# Shaping a minibinder against a bacterial DUF3368 protein

A phenylalanine on a helix of the target, a bacterial DUF3368 domain-containing protein, marks the site considered here. Nonpolar side chains lie around it, along with asparagines and a lysine. The binder is a 79-residue miniprotein.

Target sequence: MIIVCDSGPLIHLAQVNQFHLLKTFFSQLIIHQIVYEEVVSEGKNRAGEKELKEALDDGWIKIEKFLESSLLKATTKEGLSGKDSLVVALALEKKAGLFLSDDFKVRDVAANRRLSIIGTIGILTNAKLNGLIPNLKNLLDKLIEQGFHVDPQGVVYKDALKKVGEF

Starting binder: MRYTEEEFAERLERFLAESEGFSFEEQLAYLRRIAEGEYSTRVERWAAAASAGGDPKVSAFFLRFSARHYAKKLRERAA

That phenylalanine is the target's F25, and the binder meets it with F62 and F65 of helix 4. Binder helix 3 lies against target L129 and K163, while the loop between these helices reaches target S116.

The structures are computed, and the effect of each mutation is inferred from how a predicted interface is rated, with nothing measured. Each step is compared with the baseline, the best design up to that point. Mutations always refer to the binder.

## Step 1: A48E/A52I/G53D

On helix 3, A48 grazes target K163 and A52 rests against it. G53, in the loop, has no steady contact.

The variant outperforms the starting design in silico and becomes the baseline. I52 spans target T125, A160 and K163, D53 forms a salt bridge with target R107, and E48 still only grazes K163. The binder backbone at 49 and 50 also gains hydrogen bonds to target N126. Added nonpolar contact and charge pairing are both plausible causes, but this step cannot separate them.

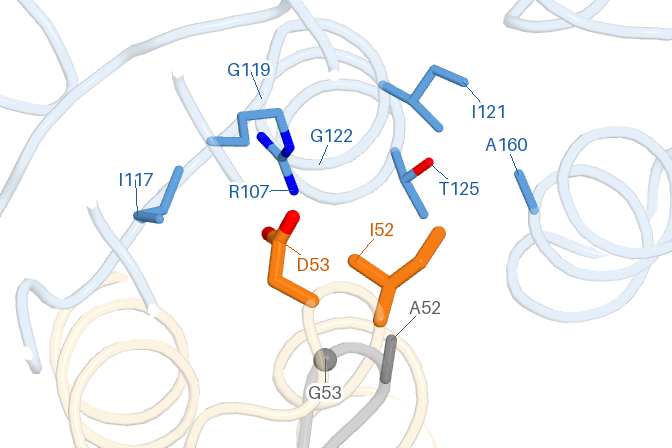
A52I and G53D near target R107, T125 and A160, with old side chains in gray, new ones in orange and target residues in blue. Throughout, dashed lines are the polar contacts of just the one model drawn; the text follows the consensus of the predictions, so the two can differ.

## Step 2: H69N

H69, on helix 4, lies against target N130 and hydrogen-bonds to its backbone.

The mutant is predicted to bind much more weakly and is dropped. N69 hardly reaches N130, and binder A50 loses its bond to target N126. The shorter side chain probably struggles to bridge the gap in this setting.

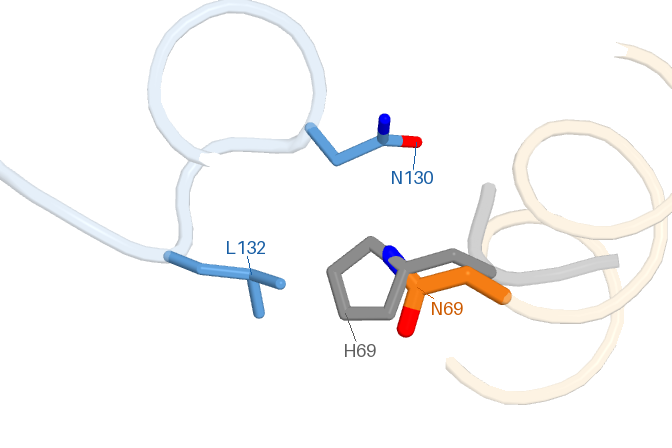
H69N beside target N130 and L132.

## Step 3: D55V/V58M/F65L

Loop residue D55 hydrogen-bonds to target S116. On helix 4, V58 touches target S116 and I118, and F65 sits among target T24, F25, N130 and L132.

This combination is predicted to be highly damaging, so the baseline stands. No reliable bound arrangement emerges, leaving no contacts to interpret. Valine cannot make aspartate's side-chain hydrogen bond, but any of the mutations could be responsible.

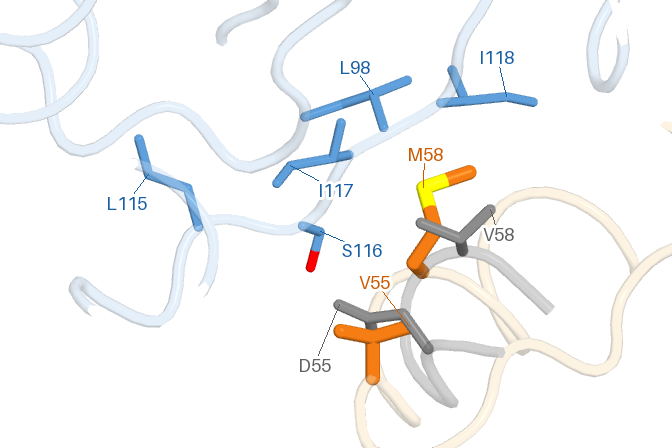
D55V and V58M with target L98, S116 and I118.

## Step 4: F62M

F62, on helix 4, contacts target F25, I118, G122 and N126.

Methionine here is predicted to destabilize the complex and is not kept. It retains F25 and N126 and reaches target F26, but leaves I118 and G122. A flexible chain may fill this space less well than a flat ring.

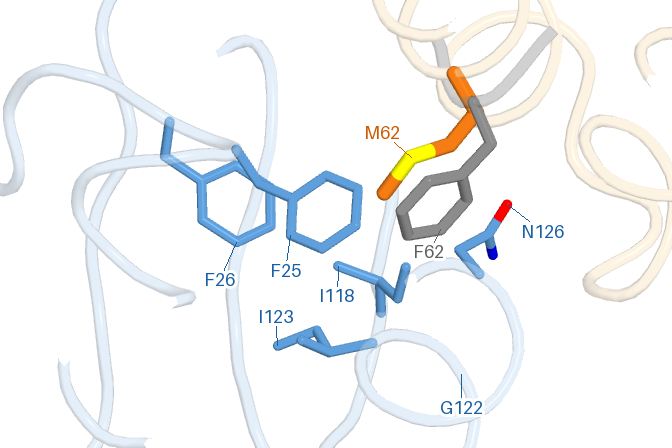
F62M among target F25, F26, I118 and N126.

## Step 5: A49V

A49, on helix 3, touches target L129, and its backbone hydrogen-bonds to target N126.

The mutant is predicted to bind more tightly and becomes the baseline. V49 fits against target T125, N126, L129 and K163, and binder E48 now settles on K163. The backbone bonds to N126 disappear, as does binder F62's contact with target G122. Valine's extra methyl groups apparently more than compensate by filling space that alanine leaves empty.

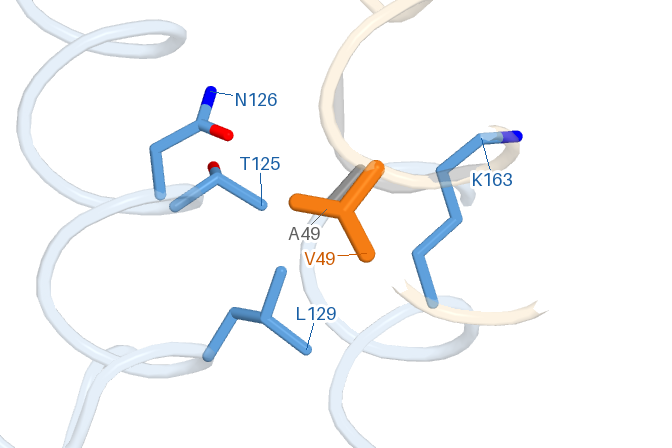
A49V facing target T125, N126, L129 and K163.

## Step 6: F62R

In the new baseline, F62 lies against target F25, I118 and N126.

Arginine underperforms badly in silico and is discarded. R62 keeps only N126, the binder shifts, and its V49 loses target T125 and N126. A new salt bridge from binder D53 to target K163 does not make up for this. The nonpolar surface of F25 and I118 is probably a poor home for a charge.

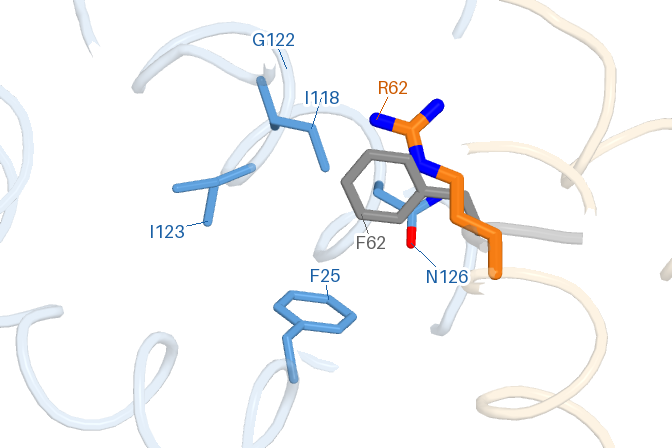
F62R near target F25, I118 and N126.

## Step 7: K57W

K57, on helix 4, leans on target S116.

Tryptophan is predicted to be tolerated but brings no clear gain, so lysine stays. W57 keeps the S116 contact and adds a hydrogen bond to the backbone of target G97. An extra bond need not help, perhaps because it merely replaces one to water.

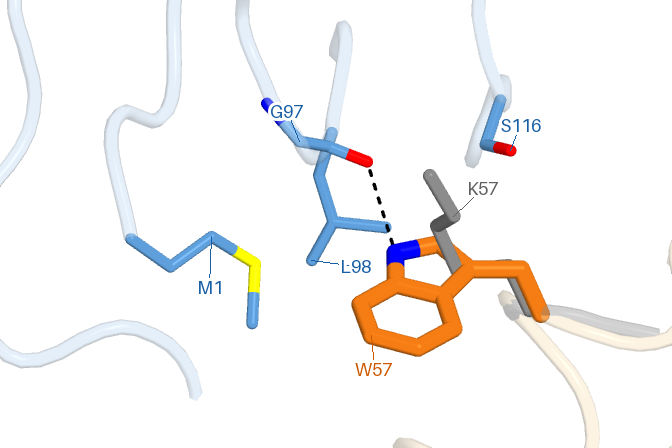
K57W beside target G97, L98 and S116.

## Step 8: E48Y/F61Q/K73R

E48 rests on target K163. On helix 4, F61 covers target F25, F26 and L98, while K73 brushes target N130.

Together the mutations are predicted to be very harmful, and none is kept. Y48 and R73 find no steady partner. Q61 still touches F26 and L98 and bonds to the F25 backbone, but binder V49 loses most of its contacts. Putting an amide on a nonpolar patch may be costly, though its share is unknown.

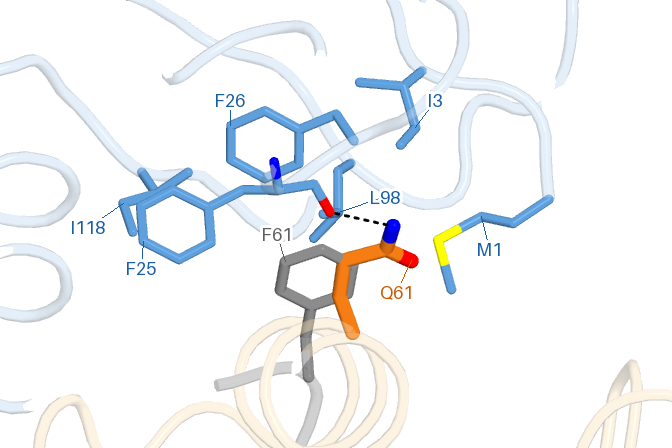
F61Q with target F25, F26 and L98.

## Step 9: E48D/D53S/F65M

E48 touches target K163, and D53 now only skims target R107 and the stretch around I118. F65 contacts target T24, F25, N130 and L132.

Predicted binding is weaker, and the baseline is unchanged. D48 gains a salt bridge with K163, but S53 has no steady contact and M65 holds only F25. Binder V49 and I52 both leave target T125. The lost packing may outweigh the new charge pair.

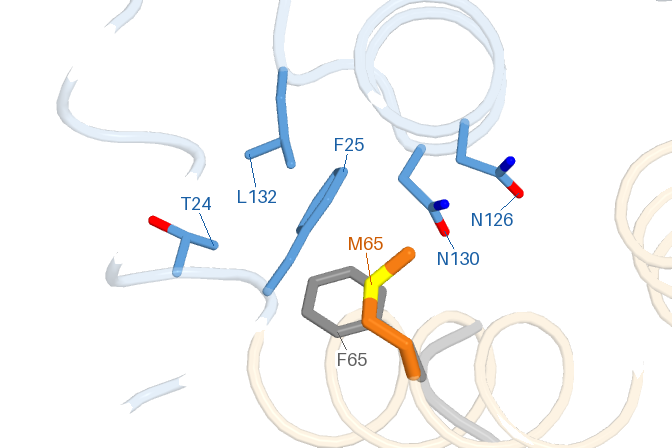
F65M near target T24, F25, N130 and L132.

## Step 10: A50V/F62M/H69N

A50, on helix 3, grazes target N126. F62 contacts target F25, I118 and N126, and H69 bonds to the backbone of target N130.

The trio is predicted to be harmless, though no improvement, and is not adopted. V50 skims target N126 and L129, and M62 again trades I118 for F26. This time N69 hydrogen-bonds to N130, including its backbone, which may explain its better showing. F62M and H69N each underperformed alone, before V49 was present, so their effects seem to depend on context. The contacts do not establish a rescue by V50.

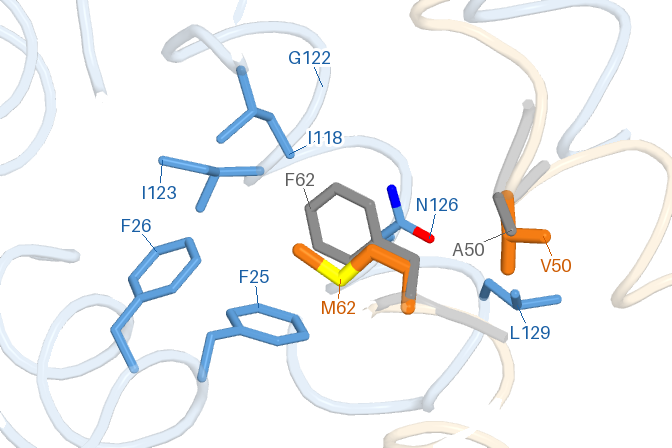
A50V and F62M with target F25, F26, N126 and L129.

## Step 11: V49A/S66A/H69R

V49 contacts target T125, N126, L129 and K163. On helix 4, S66 and H69 both hydrogen-bond to target N130.

This variant underperforms in silico and is set aside. A49 retains only L129, and A66 loses the hydrogen bond, although R69 preserves the one to the N130 backbone. The result agrees with step 5 on the value of valine, but the changes around N130 may also contribute.

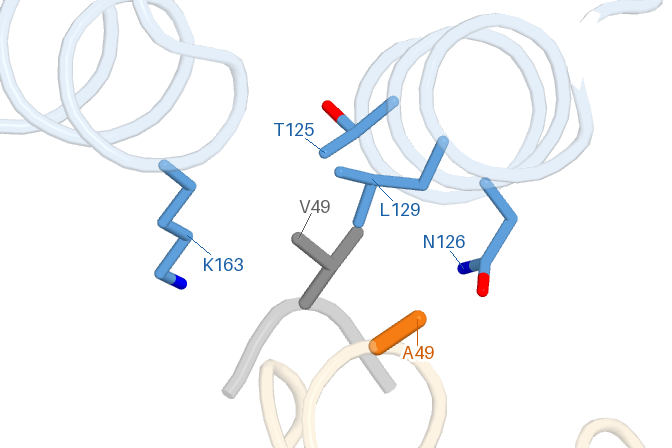
V49A facing target T125, N126, L129 and K163.

## Step 12: F65W

F65 occupies the space bounded by target T24, F25, N130 and L132.

The larger ring is predicted to be harmful, so phenylalanine remains. W65 keeps F25, N130 and L132 and bonds to the T24 backbone. On helix 3, however, V49 loses target T125 and N126, and E48 loses target K163. Accommodating tryptophan seems to disturb the fit of the other helix.

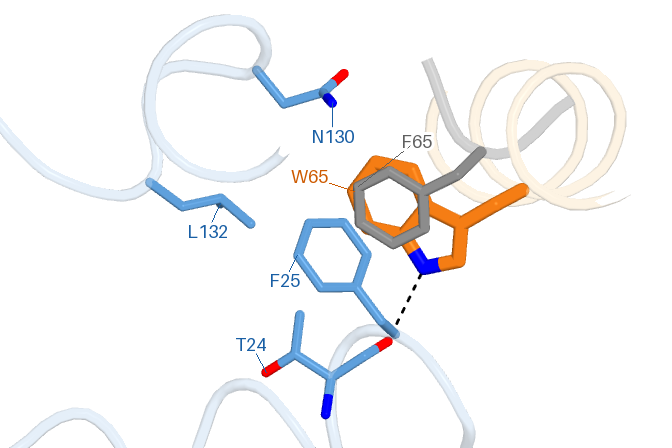
F65W among target T24, F25, N130 and L132.

## Step 13: F61W/F62I/F65W

These binder phenylalanines surround target F25. F61 also reaches target F26 and L98, F62 reaches I118 and N126, and F65 reaches T24, N130 and L132.

Replacing them together is predicted to destabilize the complex severely, and the baseline holds. The tryptophans keep the old partners, with W61 adding target M1, but I62 touches only N126. Binder H69 also loses its bond to N130. Extra bulk on either side apparently cannot replace a good fit in the middle, although no single cause is isolated.

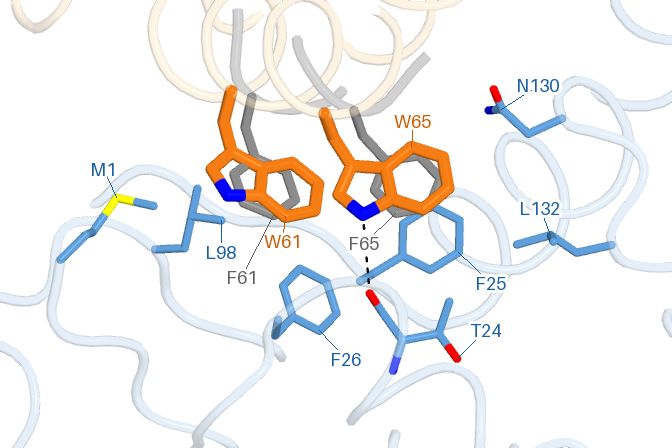
F61W and F65W with target M1, T24, F25, F26 and L132.

## Step 14: E48D/V49P/F61Y

E48 touches target K163, V49 spans target T125, N126, L129 and K163, and F61 covers target F25, F26 and L98.

The design is predicted to bind more weakly and goes no further. Y61 adds target M1 and I3 and a bond to the F25 backbone. D48 only grazes K163, and P49 exchanges valine's packing for a backbone hydrogen bond to K163. Proline, which lacks a backbone NH, may also strain helix 3.

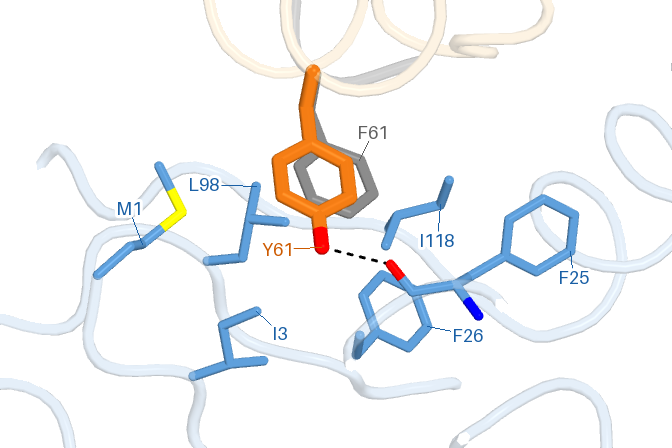
F61Y near target M1, I3, F25, F26 and L98.

## Step 15: E48I/I52L/K57F

E48 lies on target K163, I52 on target T125, A160 and K163, and K57 on target S116.

The variant performs about as well as the baseline in silico and does not replace it. I48 keeps K163, L52 keeps T125 and K163, and F57 spreads onto target M1, G97 and L98. A negative charge at 48 thus appears dispensable, at least in this combination.

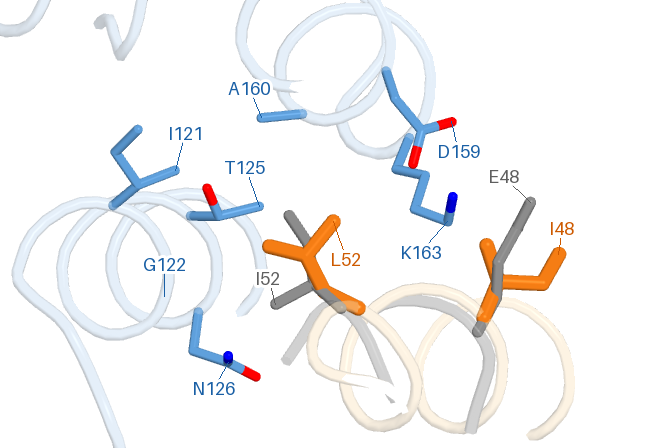
E48I and I52L with target T125, A160 and K163.

## Step 16: I52L

Here I52, which contacts target T125, A160 and K163, is mutated alone.

Leucine is predicted to be tolerated without advantage, and isoleucine is retained. L52 gives up A160 but holds T125 and K163, suggesting that the A160 contact matters little.

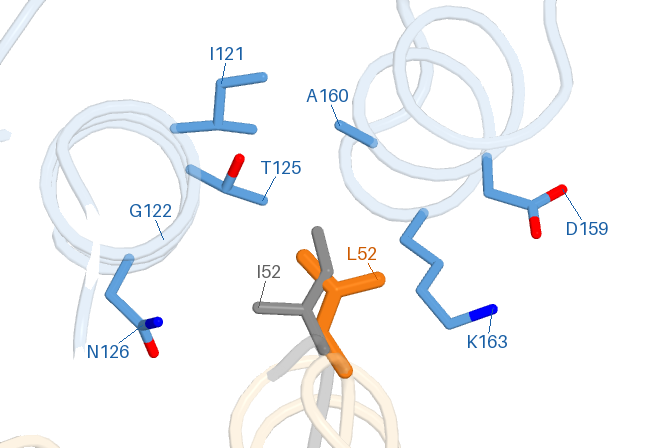
I52L beside target T125, A160 and K163.

## Step 17: R45Y/V49M/K73R

R45, on helix 3, rests on target L129 and bonds to the backbone of target K163. V49 contacts both, plus target T125 and N126, while K73 brushes target N130.

Much weaker binding is predicted, and the mutations are dropped. Y45 bonds to the L129 backbone instead, M49 touches only L129, and R73 has no steady contact. Helix 3 loses much of its hold around K163, a likely cause that cannot be assigned to one mutation.

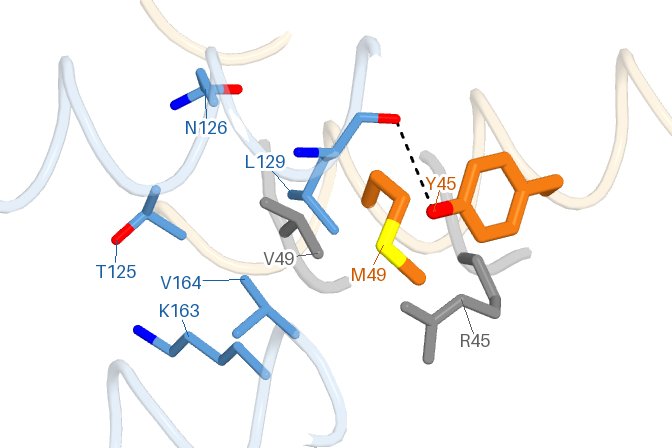
R45Y and V49M with target T125, N126, L129 and K163.

## Step 18: I52V

I52 bridges target T125, A160 and K163, and valine is one carbon smaller.

This small change is predicted to be strongly damaging and is not kept. V52 touches only K163, and binder V49 loses its own contact with that lysine. Since leucine is tolerated, the position probably needs enough length to reach T125.

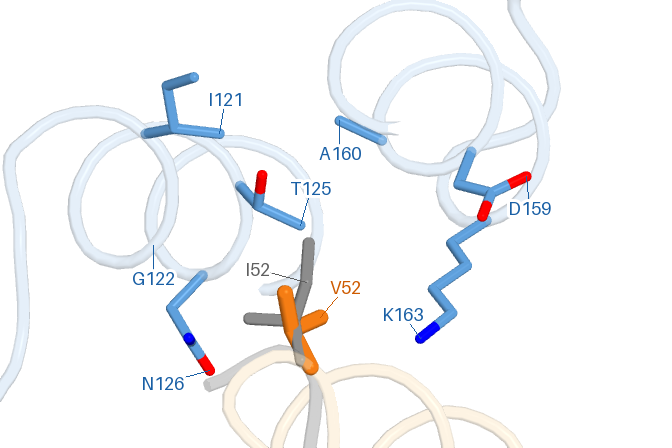
I52V beside target T125, A160 and K163.

## What the target wants from a binder

The best design is the baseline from step 5, carrying A48E/A49V/A52I/G53D. It far outperforms the starting design in silico, and its interface is predicted with confidence.

Final binder: MRYTEEEFAERLERFLAESEGFSFEEQLAYLRRIAEGEYSTRVERWAEVASIDGDPKVSAFFLRFSARHYAKKLRERAA

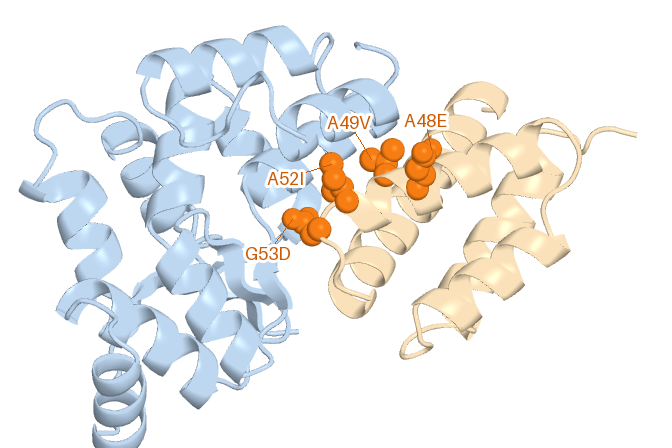
The final complex, with the target in pale blue, the binder in pale orange and side chains that differ from the start as orange spheres.

On binder helix 3, the predictions favor aliphatic side chains of the proper size against target T125, L129 and K163: valine at 49, and isoleucine or leucine at 52. On helix 4, they favor phenylalanines at 61, 62 and 65 around target F25, although the evidence for 61 comes only from combined mutations.

Polar contacts border this core in the model. Binder R45 bonds to the backbone of target K163, D55 to target S116, and S66 and H69 to target N130. Position 57 accepts varied side chains, and 48 may too.

The predictions argue against a positive charge at 62, tryptophan at 65 and a shorter side chain at 52, while methionine at 62 and asparagine at 69 are risky outside the combination that tolerates them. Above all, they favor keeping both helices seated over adding a hydrogen bond or salt bridge at the expense of that fit.